The target is inosine-5'-monophosphate dehydrogenase from Planctomycetota, possibly a single domain of the enzyme.

Target sequence: MKSDLTARDIMVTKLVTLRPGMDIFEAIDLLLKHRISGAPVVDHQKNYLGIFSERCCMSILVEAAYDQLPTSQIDGFVDRNAATISEEADLFTIAHVFRDTHFRRLPVLRDGVLVGQISRRDVLKAIHSVIKPTTGHESALLYLSSLLERDQQPIV

Starting minibinder sequence: SAELELELADAIDDYIDFQIFSGLLLERLRKKDPEQAAKREKKFDDHGKWMEKKIKKLIEKLKKEQAQ

A model of the two together, with the target as the first chain:
């Protein structure tokens, strides 16, 4: 089955974002308010700078001296090397990135500007929309299983 | 369904990550700023309870789906 869907077609565009220099506790409060575990960090022009997340914080807190809180600003906790995806990426490219990494969400960029975000659930929904009801629900499951379950990503 | 199973797995991972993250942060904060730590502990507890409720709801949905 062939799909013309791209990241632009399936991404979520209503995003919670953070700014560099933001107080870490203000950022944490924003994450809890919106019921999310991380958010992209962007400048005034929406250029993507990285991701701030509970996972990123955990890694730094484990490595810091026991009685030290490294900084009051999020900048030291931002992961600048997390995977991103082009808005032009097709469905199979997106699925492979999720299969090859442990990321649950991918920022979508256009020329360095944050334009959206894709989760694994967004990919599954897109696959379901391509596989018509007459082909059965099992077809979507089998297709996604072949793309995702051979991945090193734990489901736990 | 695969979608529901994925949602449950993600919610469990989120919960584990949050509990470790909040525990580590509170431990360090208690030494440096006990008033802020006490304030944050209440917010983290409330959020943890919401995450537990979300997981319970997803388990119930999955049980219903399997009963058919």

Every structure and outcome here reflects how a computer prediction sees the interface, and none comes from an experiment.

## Step 1: Position 40

The first mutation puts methionine in place of Arg40, in the binder's second helix. The arginine lies against the target's Phe25 and forms a salt bridge with its Asp29.

The predicted effect is positive, and this design becomes the reference, the best so far. Met40 gives up the salt bridge but touches both Phe25 and Ile28 of the target. A flexible, nonpolar side chain probably suits this hydrophobic patch better than a charged one.

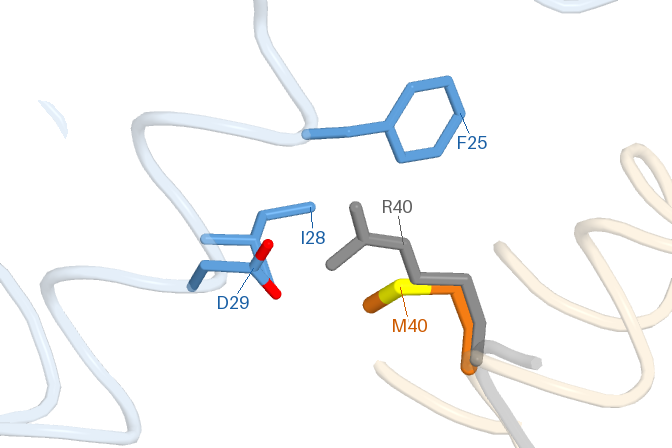
Methionine (orange) in place of Arg40 (gray), with target residues Phe25, Ile28 and Asp29 (blue). Here and below, any dashes link polar atoms that lie close in one sampled model; a bond that most other predictions lack is treated as absent in the text.

## Step 2: Positions 28 and 54

The binder receives tyrosine in place of Arg28 and arginine in place of Lys54. Arg28, in the first helix, hydrogen-bonds to the target backbone at Leu61 and Ala64 and touches Leu61, Tyr66, Asp67 and Gln68. Lys54, in the second, has no lasting target contact.

Predicted binding is essentially unchanged, so the reference stays. Tyr28 rests against the target's Ala64, Gln68 and Leu69 and hydrogen-bonds to the Leu69 backbone, apparently an even trade. Arg54 remains out of contact.

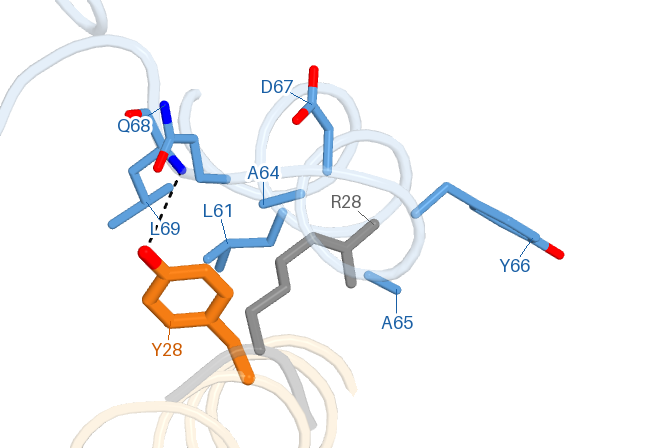
Tyrosine in place of Arg28, with target residues Leu61 and Ala64 through Leu69.

## Step 3: Position 18

Next comes arginine in place of Phe18, a first-helix residue whose ring lies against the target's Glu54.

The modelled interaction gets weaker, and the mutation is dropped. Arg18 keeps that contact and even forms a salt bridge with Glu54. The ion pair may not repay the cost of removing water from both charges and losing the aromatic surface.

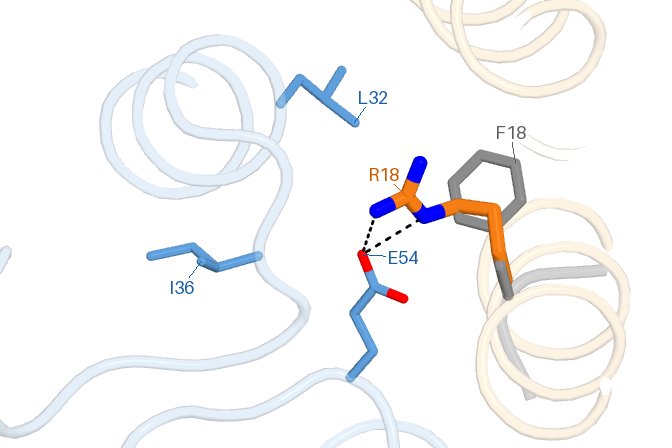
Arginine in place of Phe18, with target residues Leu32, Ile36 and Glu54.

## Step 4: Position 6

Near the start of the binder's first helix, lysine goes in place of Leu6, which packs against the target's Arg120.

This is predicted to impair binding severely, and leucine stays. Lys6 forms a salt bridge with the target's Asp151 but loses Arg120, while the binder's Glu3 loses its contact with target Leu124. Leucine can lie along an arginine's carbon chain, whereas lysine is probably repelled by its charge.

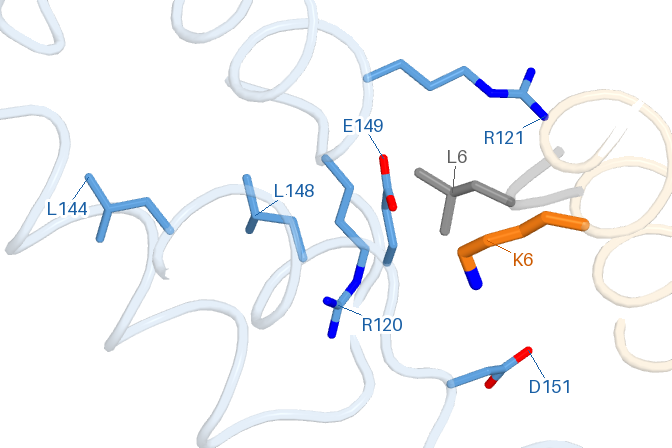
Lysine in place of Leu6, with target residues including Arg120 and Asp151.

## Step 5: Position 36

This step tries arginine in place of Gln36, a second-helix residue that only grazes the target's Phe25.

The predicted effect is neutral, and the reference keeps glutamine. The longer Arg36 packs against Phe25. Arginine often pairs well with aromatic rings, but here the added contact seems too little to matter.

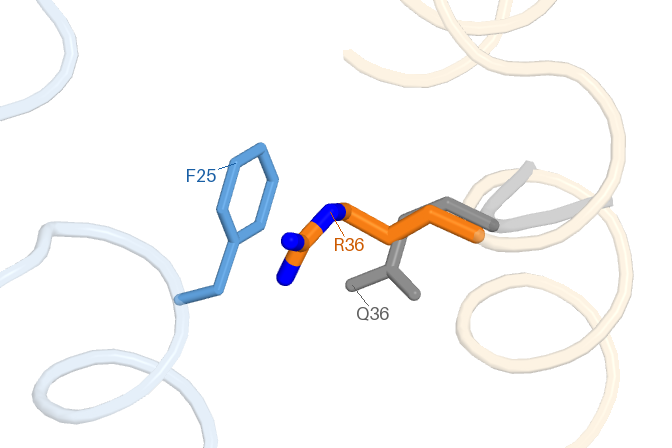
Arginine in place of Gln36, with the target's Phe25.

## Step 6: Positions 13 and 25

The first helix takes glutamate in place of Asp13 and phenylalanine in place of Leu25. Asp13 forms a salt bridge with the target's Arg104, and Leu25 brushes its Phe25, Ile28, Leu61 and Leu69.

The modelled interaction holds steady, and neither mutation is kept. Glu13 pairs with the target's Arg55 as well as Arg104, and the new ring packs against the residues that leucine only brushed. The contacts do not explain why no gain follows.

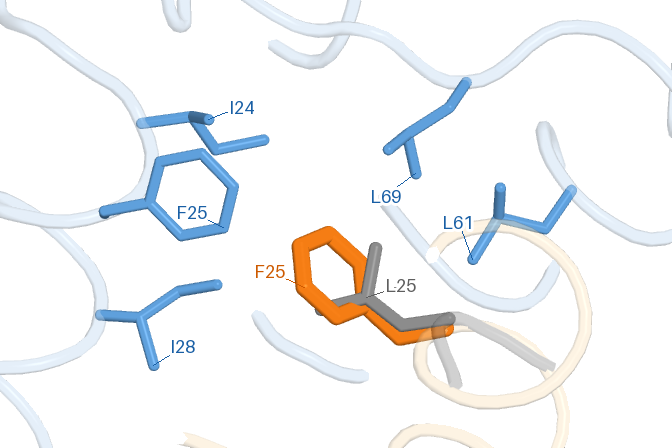
Phenylalanine in place of the binder's Leu25, with target residues Ile24, Phe25, Ile28, Leu61 and Leu69.

## Step 7: Positions 3 and 27

Here the first helix has tyrosine in place of Glu3 and isoleucine in place of Glu27. Glu3 touches the target's Leu124, and Glu27 its Tyr66.

The predicted effect is strongly negative, so both are discarded. Tyr3 contacts the target's Leu124, Lys125 and His128, hydrogen-bonding to the histidine, while Ile27 hardly reaches Tyr66. Weaker contact with Tyr66 or lost negative charge near the target's basic residues could be responsible, but the two mutations cannot be judged separately.

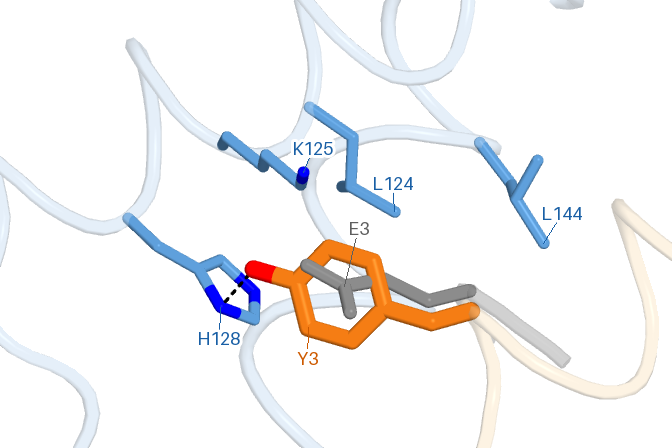
Tyrosine in place of Glu3, with target residues Leu124, Lys125, His128 and Leu144.

## Step 8: Position 28

Tyrosine in place of Arg28 now appears alone, removing the arginine's hydrogen bonds to the target backbone at Leu61 and Ala64.

Again predicted binding is about the same, and the reference stands. Tyr28 takes up the contacts seen in step 2, including the hydrogen bond to the target's Leu69 backbone. The earlier tie therefore seems not to have hidden opposing effects of its two mutations.

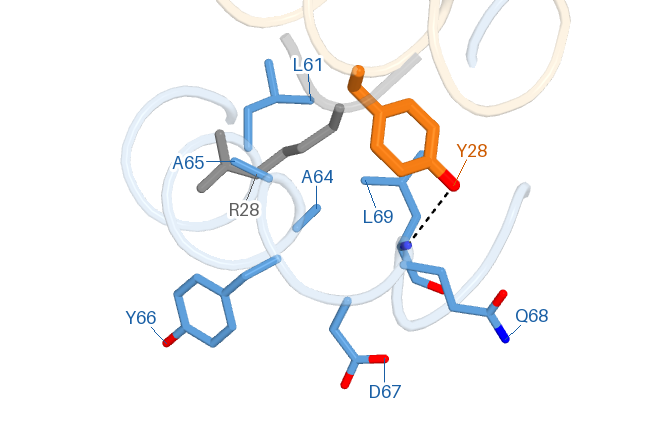
Tyrosine in place of Arg28, with target residues including Leu61, Ala64 and Leu69.

## Step 9: Position 20

The mutation is methionine in place of Ile20, which sits in the first helix against the target's Met58.

No appreciable change in binding is predicted, and isoleucine remains. Met20 touches the same partner, suggesting that either nonpolar shape can cover it.

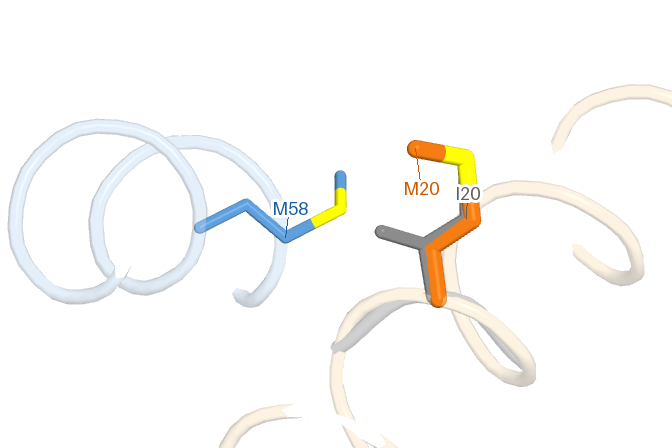
Methionine in place of Ile20, with the target's Met58.

## Step 10: Position 17

The binder's first helix now carries methionine in place of Asp17. The aspartate forms salt bridges with the target's Arg55 and Arg104 and touches its Met58.

The change is predicted to impair binding and is set aside. Met17 packs against Arg55 and Met58 but cannot balance a positive charge. Although the binder's Asp13 picks up a salt bridge to Arg55, the paired arginines appear to need an acid at position 17 too.

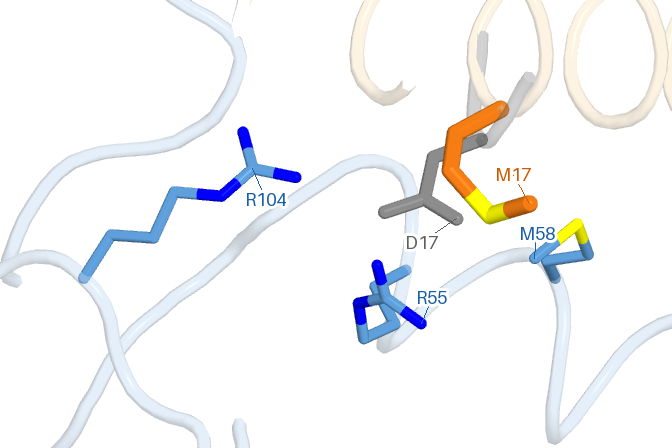
Methionine in place of Asp17, with target residues Arg55, Met58 and Arg104.

## Step 11: Position 44

In the second helix, tyrosine goes in place of Phe44, which packs against the target's Ile28 and Leu32.

The modelled interaction gets much weaker, so phenylalanine is retained. Tyr44 touches the same residues, and those contacts alone do not account for the loss. Its hydroxyl may be crowded, or buried without a hydrogen-bond partner.

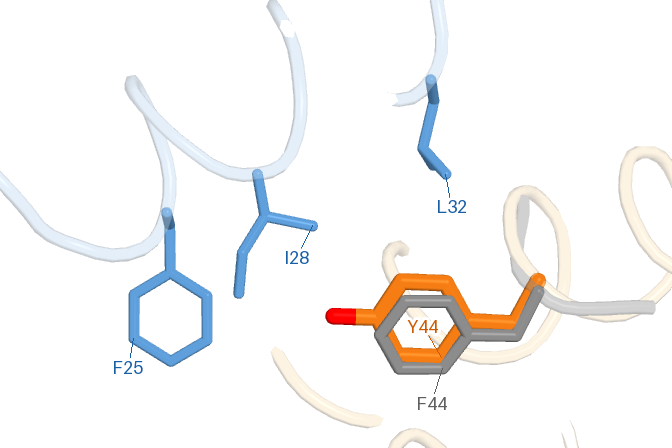
Tyrosine in place of Phe44, with target residues Phe25, Ile28 and Leu32.

## Step 12: Position 28

This step puts leucine in place of Arg28, the binder residue that hydrogen-bonds to the target backbone at Leu61 and Ala64.

The predicted effect is negligible, leaving the reference as it is. Leu28 makes only packing contacts, with the target's Ala64 and Leu69. In this setting, nonpolar contact can apparently substitute for the hydrogen bonds.

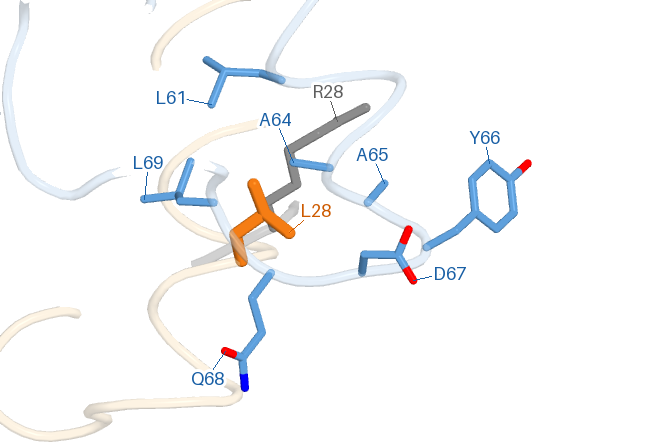
Leucine in place of Arg28, with target residues including Ala64 and Leu69.

## Step 13: Position 50

Farther along the second helix, arginine goes in place of Trp50, whose ring lies against the target's Arg35.

Binding is predicted to suffer badly, and tryptophan stays. Arg50 brings its positive charge close to that of Arg35. A favorable contact between a cation and an aromatic ring has probably become a repulsion.

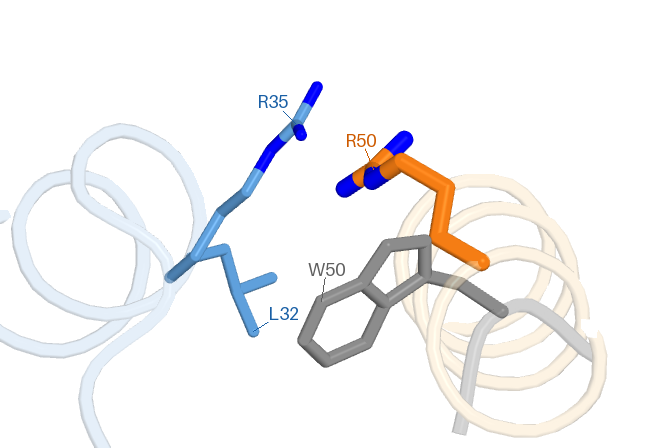
Arginine in place of Trp50, with target residues Leu32 and Arg35.

## Step 14: Positions 28 and 36

Two earlier mutations are combined: tyrosine in place of Arg28 and arginine in place of Gln36. In the reference, Arg28 bonds to the target backbone at Leu61 and Ala64, and Gln36 skims the target's Phe25.

Together they are predicted to improve binding, and both enter the reference. Tyr28 again hydrogen-bonds to the target's Leu69 backbone, and Arg36 packs against Phe25. Neither helped alone, so the gain belongs to the pair, perhaps because small benefits add up.

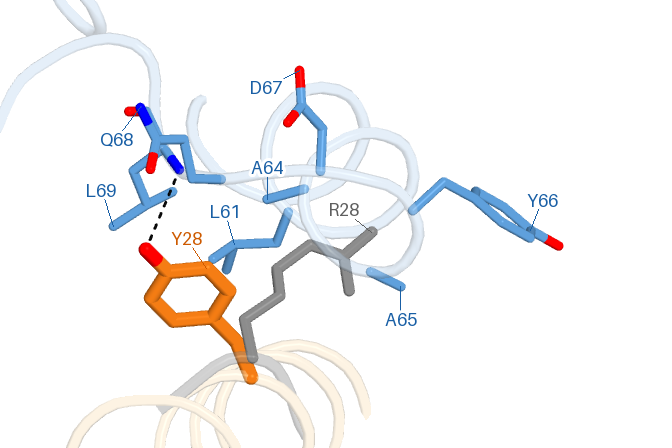
Tyrosine in place of Arg28, with the target's Leu61 and its segment from Ala64 to Leu69.

## Step 15: Position 25

The next mutation is methionine in place of the binder's Leu25, which now packs against the target's Phe25 and Leu61.

The modelled interaction gets stronger, giving a new reference. Met25 contacts the target's Ile24, Ile28, Cys57 and Leu61, and the binder shifts position, with its Asp10 gaining a salt bridge to target Arg104. An unbranched, flexible chain may reach farther into this hydrophobic pocket than leucine or the rigid phenylalanine of step 6, though that ring was tried in a different background.

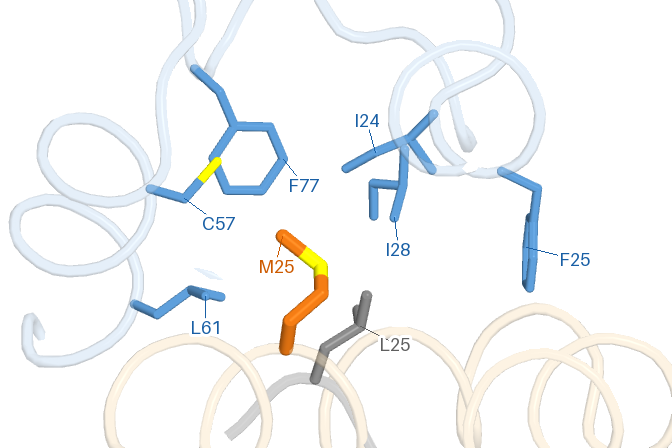
Methionine in place of Leu25, with target residues including Ile24, Ile28, Cys57 and Leu61.

## Step 16: Position 31

Near the end of the first helix, arginine goes in place of Lys31, which hydrogen-bonds to the target's Tyr66.

Predicted binding stays level, and lysine is kept. Arg31 makes no persistent target contact, so the lost hydrogen bond probably contributes little.

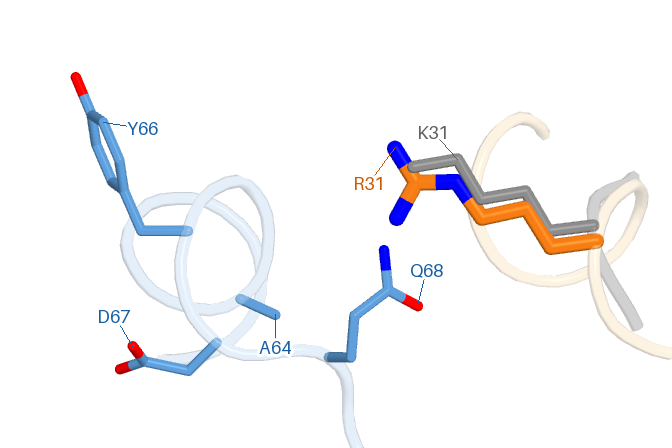
Arginine in place of Lys31, with target residues Ala64, Tyr66, Asp67 and Gln68.

## Step 17: Position 44

This step places valine in place of the binder's Phe44, the ring covering the target's Ile28 and Leu32.

The predicted effect is negative, and the reference is unchanged. Val44 loses Ile28 and scarcely reaches Leu32. Taken with the tyrosine result, this suggests that the site needs a side chain both large and entirely nonpolar.

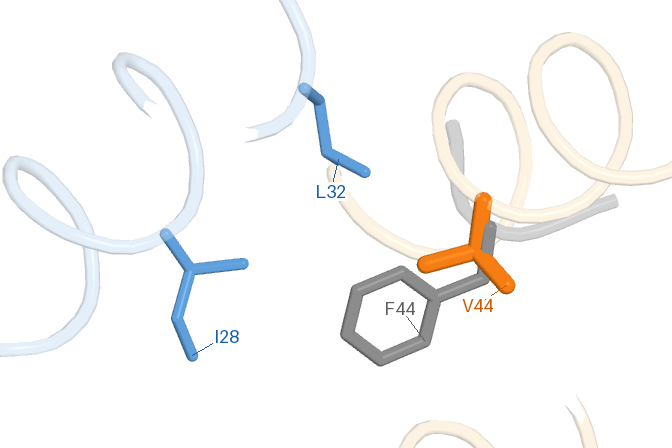
Valine in place of Phe44, with target residues Ile28 and Leu32.

## Step 18: Position 28

Arginine returns in place of the binder's Tyr28. Since the shift in step 15, the tyrosine has packed against the target's Leu61, Tyr66 and Phe77 and hydrogen-bonded to its Thr71 backbone.

The reversal is predicted to impair binding, so tyrosine remains. Arg28 touches the target's Leu61, Gln68 and Leu69 but loses the aromatic partners and the hydrogen bond. The two residues tied earlier, so tyrosine's advantage probably depends on the surroundings created by Arg36 and Met25.

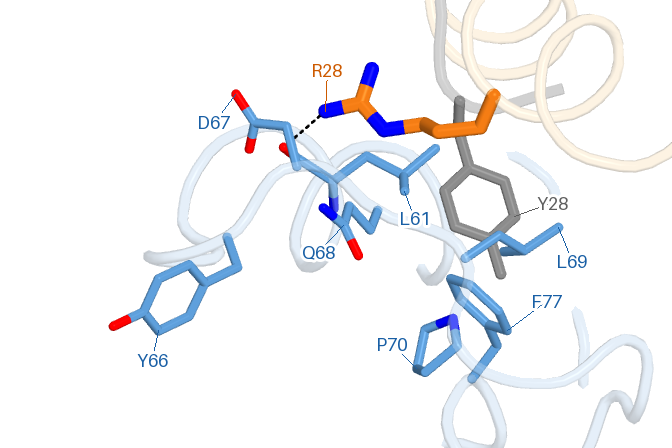
Arginine in place of Tyr28, with target residues including Leu61, Tyr66, Gln68, Leu69 and Phe77.

## The final design

The best design overall is the reference from step 15, carrying Met25, Tyr28, Arg36 and Met40. It is predicted to bind far better than the starting design, and its interface is modelled with confidence.

Final sequence: SAELELELADAIDDYIDFQIFSGLMLEYLRKKDPERAAKMEKKFDDHGKWMEKKIKKLIEKLKKEQAQ

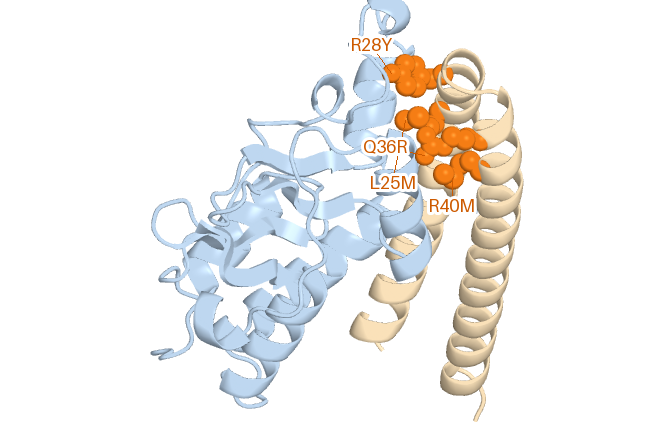
The final complex, with the target in pale blue, the binder in pale orange and the mutated side chains as orange spheres.

## What the target wants

The predictions favor nonpolar cover for the target's Ile24, Phe25, Ile28, Leu32, Met58 and Leu61. The binder supplies flexible methionines at 25 and 40, phenylalanines at 18, 21 and 44, leucine at 24, and isoleucine or methionine at 20. Tyr28 is favored in company with Arg36, which in the final model lies against the target's Phe25 and pairs with its Asp23.

The target's Arg55 and Arg104 call for acidic partners, notably the binder's Asp17, supported by Asp10, Asp13 and Asp14. Its Arg35 is well served by the ring of the binder's Trp50, and leucine is preferred to lysine at binder position 6.

The predictions disfavor positive charge at binder positions 6, 18 and 50, even where a salt bridge results. They also argue against removing the acid at 17, adding a hydroxyl or losing bulk at 44, and combining Tyr3 with Ile27.